A helical minibinder on a high-potential iron-sulfur protein

The surface covered by the binder lay on a high-potential iron-sulfur protein from a Myxococcales bacterium, and the sequence shown may be one domain of that protein. It combined a helical stretch, acidic at one end and hydrophobic further along, with neighboring loops of mixed polar and nonpolar character.

The target sequence was: MATVLIAPSALLGCGKKSLTCTDTAGLSADEVNMRTVLGYVDLSGDPAKPCSTCQLYKPAAPDQCGGCQIMKGPVHPAGTCKSWAKKA

The starting binder, 92 residues long, was: GENEELSEEEIRNIKEIVEKIIEIIEEFFEKQAKKNKKNRRKIRKMRRLLRRAIRRLRRVLRRRRSSEEIYEEIREIMLEFLREINRVARND

Structure prediction before any mutation:
């Protein structure tokens, strides 16, 4: 009876990598407060109002945080805020 | 002269954003006023800051500028308002 000797595999980039866009290092306290007042969240509870379809969204690579025209800092494509407005 | 032309749709979009921002800063003011309800002088100062911010927001379309420049101005107006109102709220 042979014990399975398969080397541990991290070939798939193991670990649970999910994109988060909450790192506000480098922003001033006022800029961080603005994100809070706008009600920014990384994951919208409303799938009809994600940042990725907002007229203010600044896209980046698909697996990266984008930006917003009226808010500094990283913005998750699936996030939202109180100023969400559909793209024309 | 400067020939920054905005489409009717872009103007409508900017007006929608301005209205949303006004509602947001009005709500923020109300929360600060409630937290400071016994300090009428502080509330009066915060209300003057709110009125100034709203006036500036409603004037962002008066000069011909690109959509991007107008959104930048909206951001700056909001930042200045939040900085100033928080400074007033903190002074005890």

The binder met this surface with its first and third helices. The first ran past target A88, Q55, L56, S83, W84, K82 and V37. The third crossed the target loop from Q69 to K72 and the helical residues D30, E31, M34, V37 and L38. Nothing was measured at the bench: all structures were computed, and each effect was judged from a model's assessment of the interface. In what follows, swaps always refer to the binder.

The first mutant combined N13→Y and E27→R, both in the first helix, and came out far behind the starting design in the prediction. The tyrosine kept the asparagine's contact with target Q55 and also reached A88, forming a hydrogen bond to its backbone. The arginine gave up the glutamate's salt bridge to target K82 and found no steady partner, while binder Y71 lost its hydrogen bond to Q55. Crowding near Q55 or the reversed charge could have been responsible.

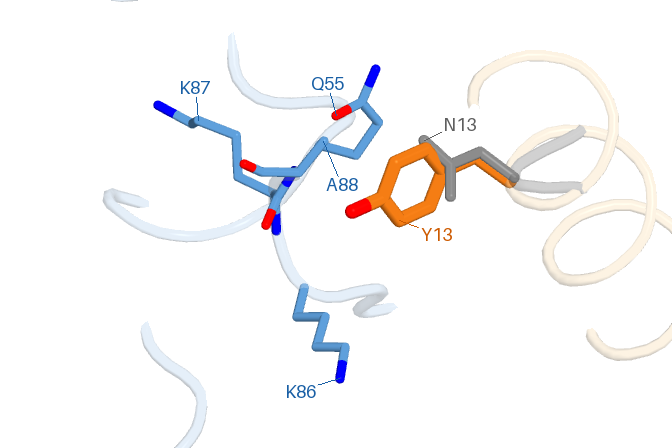
The N13→Y swap beside target Q55, K86, K87 and A88, with the old side chain in gray, the new one in orange and target residues in blue. These views use one predicted model apiece and draw its polar contacts as dashes; some don't hold up in repeat predictions, and the text doesn't count them.

I11→R together with Y71→E was favored by the calculation and became the best design so far. Position 11 had no steady target contact in either form. In the third helix, E71 preserved the tyrosine's hydrogen bond to target Q55 and its contacts with L56 and Q69, but let go of I70. Elsewhere, binder E10 reached A88, E27 lost its salt bridge to K82, and binder K31 was no longer near that like-charged lysine. A carboxylate is a good partner for a glutamine amide, although neither swap was tested alone. Both were carried forward.

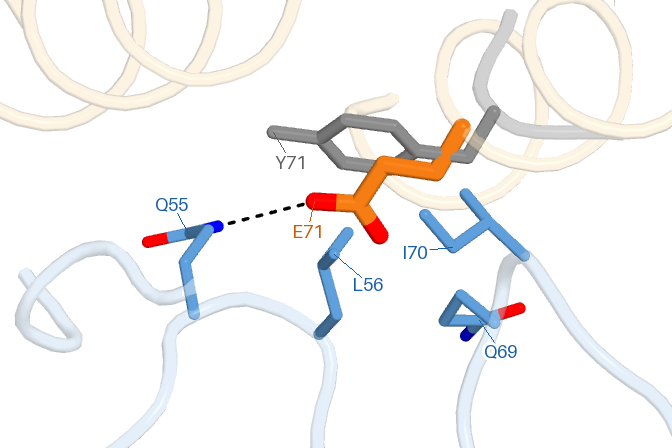
The Y71→E swap with target Q55, L56, Q69 and I70.

With E9→D and E68→M, the prediction stayed about level with the best design so far. The shorter acid at position 9 still touched target A88, and methionine at 68 only grazed Q69, as glutamate had. Both sites appeared peripheral, and the swaps were not kept.

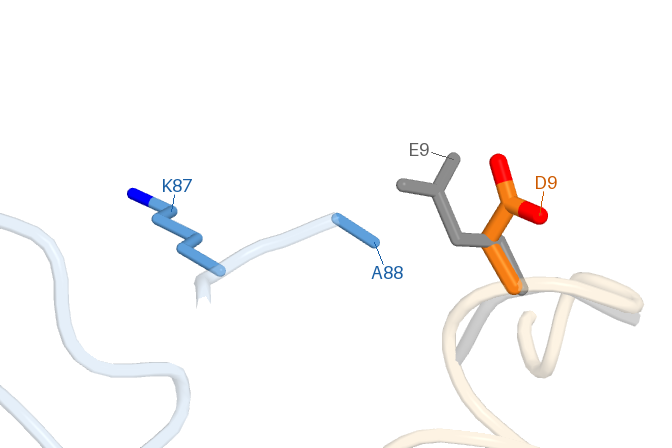
The E9→D swap near target K87 and A88.

E16→W, in the first helix, was strongly disfavored by the calculation. The glutamate had rested against target A85, whereas the mutant could not be placed on the target with confidence. The large indole may have been hard to accommodate, or the acid may have been missed, but there were no reliable contacts to decide the matter.

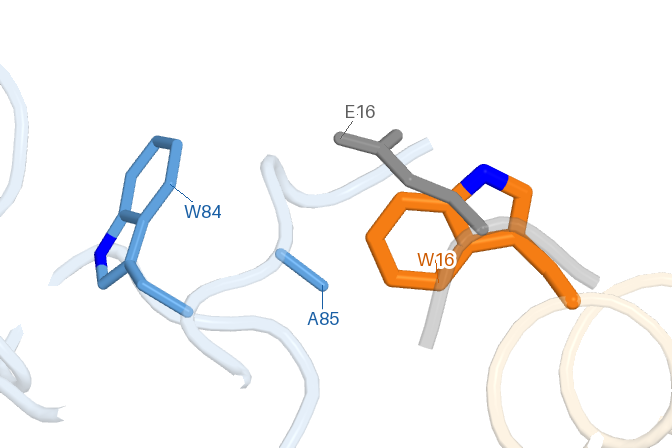
The E16→W swap near target W84 and A85.

When N13→K was paired with R75→M, the modelled interface deteriorated. The lysine kept the asparagine's hydrogen bond to the backbone of target K86 and touched A88, but lost the hydrogen bond to Q55. In the third helix, methionine lay along target I70, M71 and K72. It removed a positive charge near K72, but also the arginine's hydrogen bond to the backbone of Q69. Binder E10 left A88 as well. Either swap could have caused the decline.

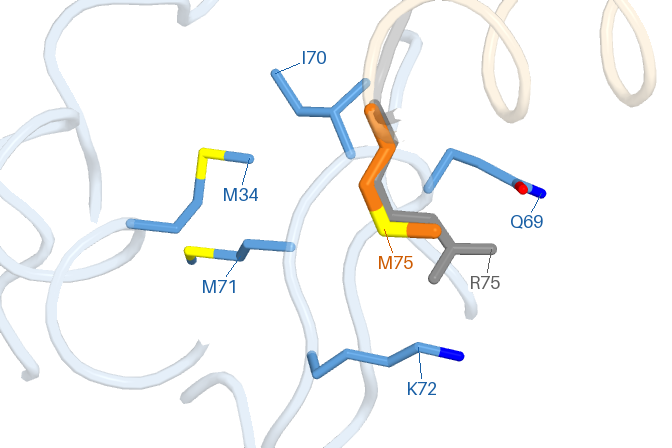
The R75→M swap with target M34, Q69, I70, M71 and K72.

The mutant carrying E16→Q and E71→D fell far behind in the prediction. Q16 lost the contact with target A85 and only brushed Q55. D71 still touched Q69, but no longer met L56 or hydrogen-bonded to Q55, plausibly because aspartate is one methylene shorter than glutamate. The contact of binder E10 with A88 and the bond from N13 to the K86 backbone also disappeared. The cost could not be divided between the swaps.

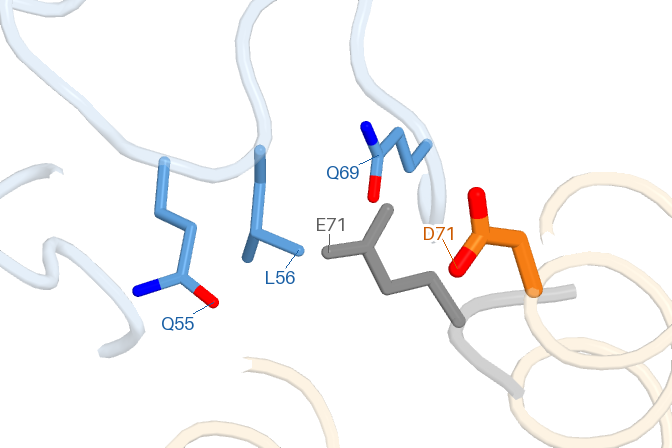
The E71→D swap with target Q55, L56 and Q69.

R75→I, on its own, made the modelled interface deteriorate sharply. Isoleucine touched target M34, I70 and K72, but could not supply the hydrogen bond to the Q69 backbone. The binder shifted: its I21 met I70, its K31 came close to K82 again, E9 and E10 left A88, and N13 lost its bond to K86. Since methionine had also lacked the bond to Q69, the arginine's long reach and polar tip probably helped to set the pose, despite the nearby charge of K72.

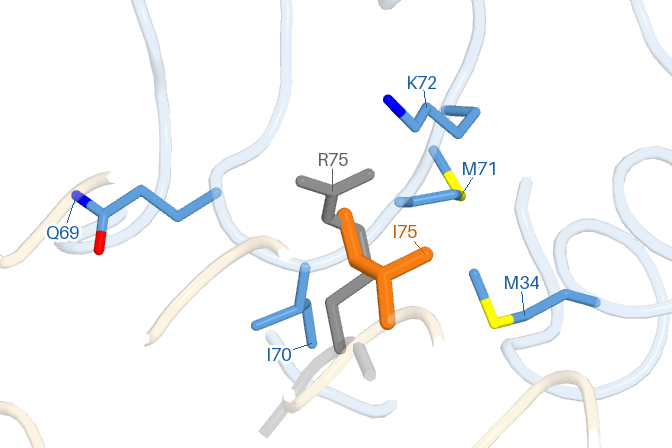
The R75→I swap with target M34, Q69, I70, M71 and K72.

The calculation was indifferent to E2→D. This position lay in a loop at the start of the binder, where neither acid made steady contact with the target, and the swap was left out.

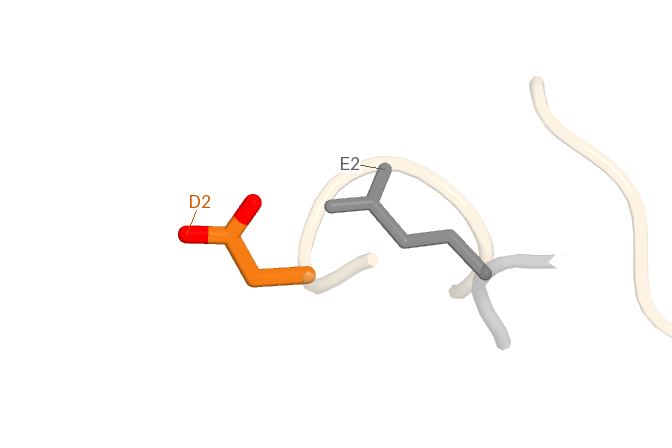
The E2→D swap, with the old binder laid onto the new pose and no target residue close enough to be drawn.

L79→M came out about even in the prediction. From the third helix, methionine covered the same target residues as leucine, namely D30, E31 and M34. One medium-sized hydrophobic side chain seemed to serve as well as the other, and leucine stayed.

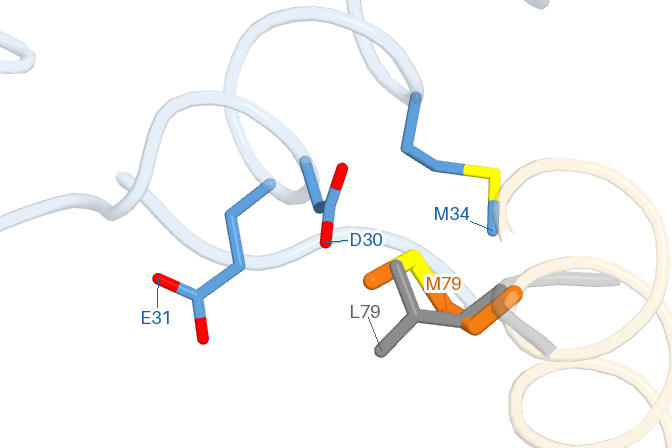
The L79→M swap with target D30, E31 and M34.

The calculation weighed heavily against I24→N. In the first helix, isoleucine had lain against target V37 and K82. Asparagine kept K82 and formed a hydrogen bond to S83, but lost V37, and binder M78 parted from L38. Binder I21 gained a contact with I70 and E27 regained its salt bridge to K82, without rescuing the mutant. The added polar bonds apparently could not replace the nonpolar fit around V37 and L38.

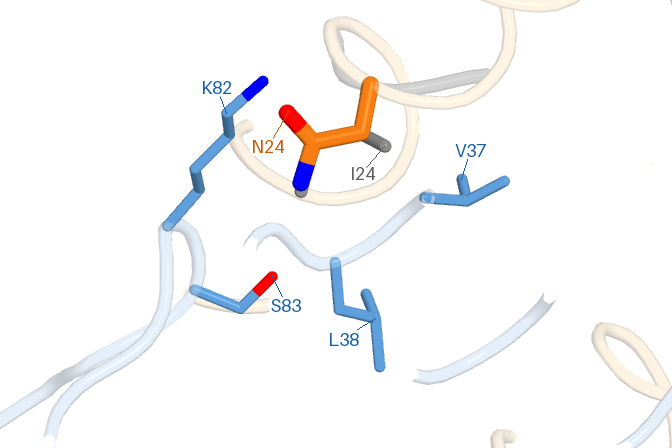
The I24→N swap with target V37, L38, K82 and S83.

Combining E9→M with F28→H left the modelled interface about as good as before. M9 touched target A88 just as glutamate had. Further along the first helix, histidine made only a glancing contact with V37, where phenylalanine had sat more fully. This suggested some latitude at both positions, though neither swap was retained.

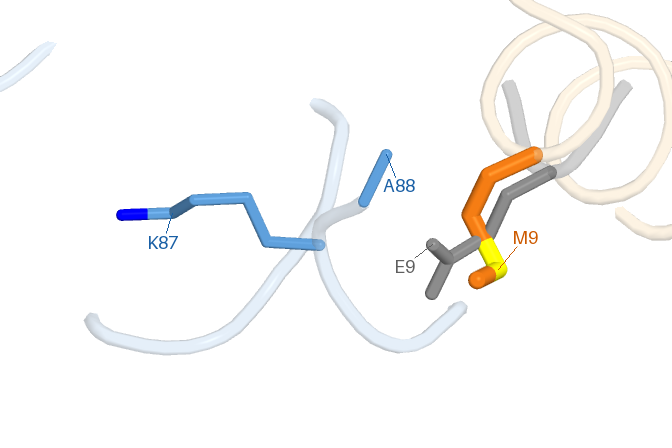
The E9→M swap near target K87 and A88.

E16→F with E71→Q came out well behind in the prediction, a large setback. Phenylalanine maintained the contact with target A85. Glutamine still lay against L56 and Q69, but lacked the hydrogen bond to Q55. Binder K20 also lost its contact with S83 and its hydrogen bond to the W84 backbone. A ring at 16 may have disturbed K20, one helical turn away, but the simultaneous change at 71 left this uncertain.

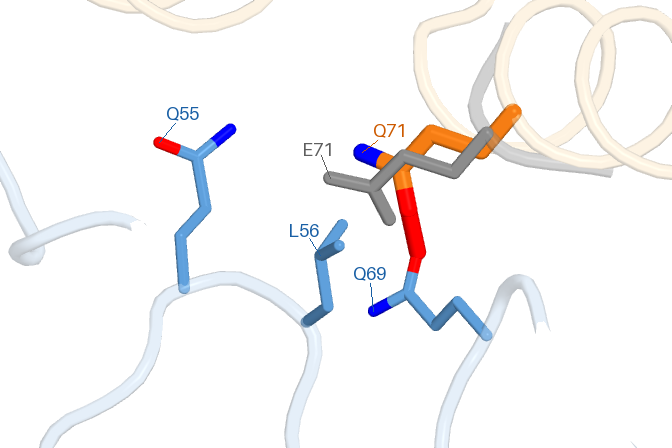
The E71→Q swap with target Q55, L56 and Q69.

E10→Q was neither favored nor disfavored by the calculation. The amide touched target A88 as the acid had, although binder N13 lost some of its contact with Q55. The charge at this point of the first helix seemed dispensable, and the best design so far stood.

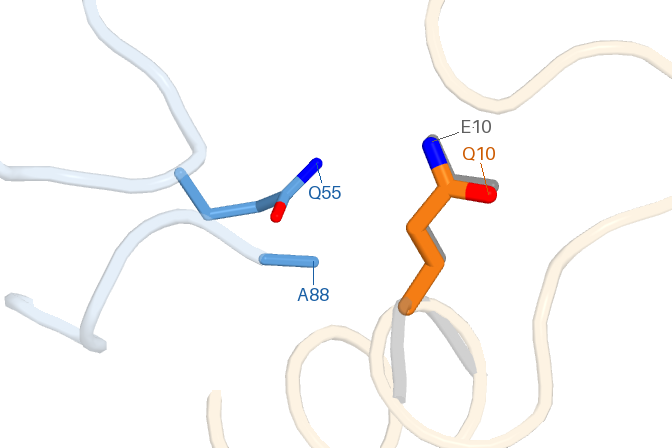
The E10→Q swap near target Q55 and A88.

A different swap at that site, E10→I, also made little difference to the prediction. Isoleucine only skimmed target Q55 and A88, so even a looser contact there appeared tolerable. Glutamate was kept.

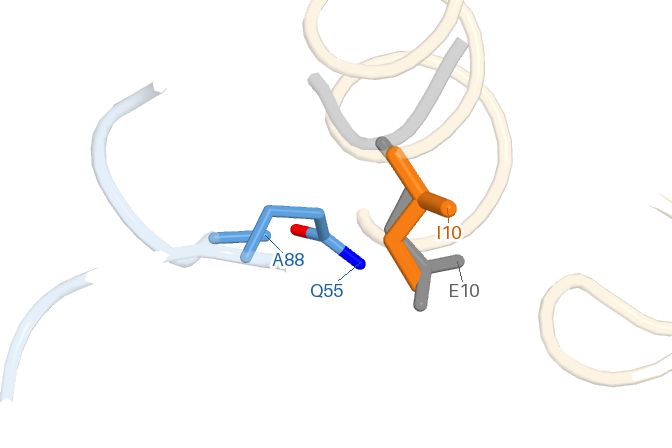
The E10→I swap near target Q55 and A88.

For V88→I, in the binder's third helix, the modelled interface was essentially unchanged. Neither side chain had a steady partner on the target, so the extra carbon had nothing there to engage, and the swap was dropped.

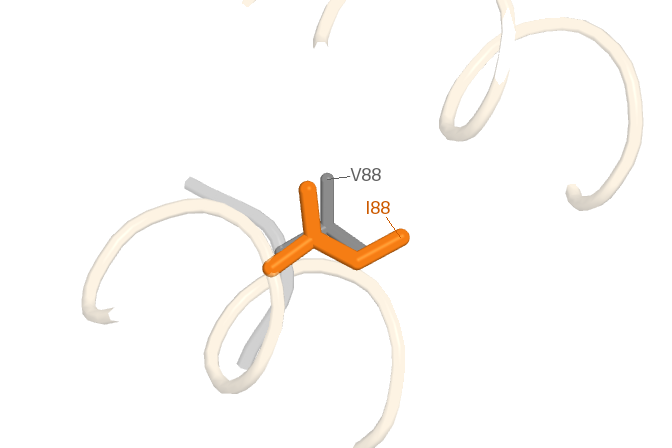
The V88→I swap, with no target residue close enough to be drawn.

The pair I24→K and I74→V was strongly disfavored by the calculation. I24 had contacted target V37 and K82, and I74, in the third helix, had contacted I70. The mutant yielded no trustworthy arrangement on the target. A positive charge between a valine and a lysine was a likely liability, in keeping with the result for asparagine at 24, but shortening the side chain at 74 may have contributed.

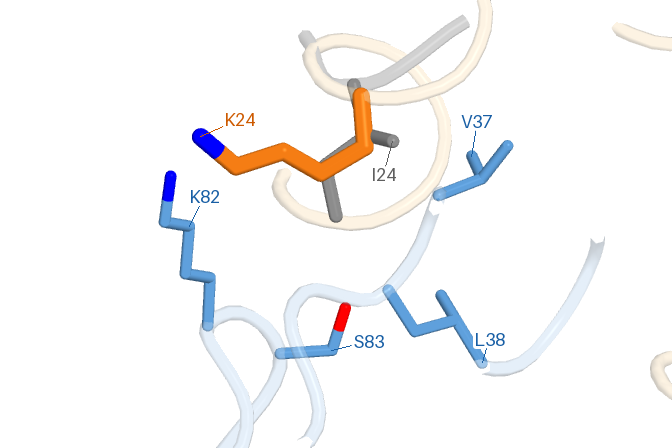
The I24→K swap with target V37, L38, K82 and S83.

After L82→S, the modelled interface deteriorated greatly. Leucine had reached from the third helix to target M34 and V37. Serine lost both and formed a hydrogen bond to N33 instead. As at position 24, a new polar bond seemed poor compensation for uncovering the hydrophobic face of the target helix.

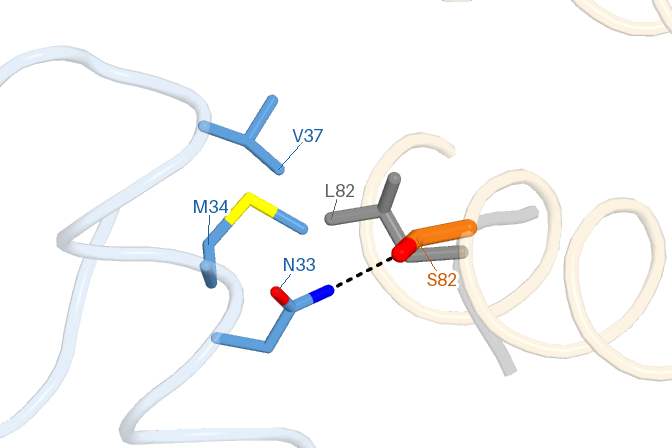
The L82→S swap with target N33, M34 and V37.

N13→V came out ahead in the prediction and was carried forward in the best design so far. Valine gave up the asparagine's hydrogen bonds to target Q55 and the K86 backbone, and sat against Q55 and A88. A compact nonpolar side chain may have fitted there without the cost of stripping water from an amide. Tyrosine and lysine had also reached A88, but both were larger and had been accompanied by other swaps.

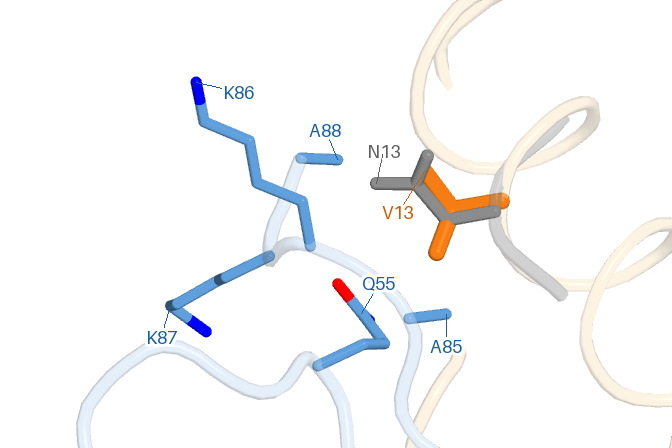
The N13→V swap with target Q55, A85, K86, K87 and A88.

L79→W gave a prediction on a par with the best design so far and was not adopted. Tryptophan kept the contacts with target D30 and M34 but not E31, and binder E71 gained a hydrogen bond to Q69. Position 79 seemed to have room for a large ring without profiting from it.

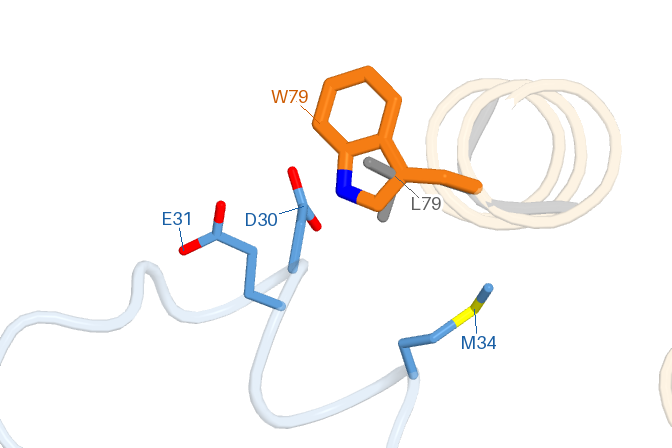
The L79→W swap with target D30, E31 and M34.

The best design overall carried I11→R, N13→V and Y71→E. It came out far ahead of the starting design in the prediction, and its interface was modelled with confidence.

Its sequence was: GENEELSEEERRVIKEIVEKIIEIIEEFFEKQAKKNKKNRRKIRKMRRLLRRAIRRLRRVLRRRRSSEEIEEEIREIMLEFLREINRVARND

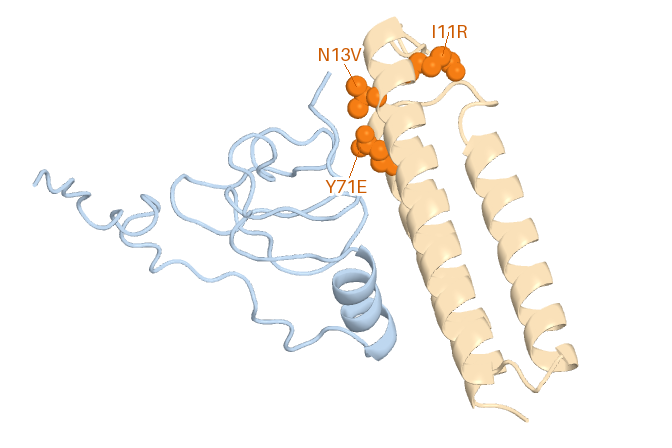
The whole final complex, with the target in pale blue, the binder in pale orange and the side chains that differ from the start as orange spheres.

On this target, the predictions favored nonpolar cover for the helical patch of M34, V37 and L38. Binder I24 and L82 were central to it, and polar replacements were strongly disfavored even when they made new hydrogen bonds. Binder M78 lay on the same patch, while I17 met target L56 and I74 met I70, though none of these was changed alone. Position 79 accepted leucine, methionine or tryptophan.

Along the target loops, the predictions favored a small hydrophobic residue at binder position 13, against Q55 and A88, and arginine over a hydrophobic residue at 75, beside Q69 and I70. Glutamate at 71, hydrogen-bonded to Q55, belonged to the best design, and the mutants with aspartate or glutamine there lacked that bond, although every change at 71 came with another. Glutamate was also the safest choice at 16, where tryptophan alone was heavily disfavored, and nearby K20 supplied a hydrogen bond to the W84 backbone. The swaps tried at binder positions 2, 9, 10, 28, 68 and 88 mattered little. The calculations argued mainly against bulky rings at 16, removing the arginine at 75, and trading hydrophobic contact with the target helix for polar bonds.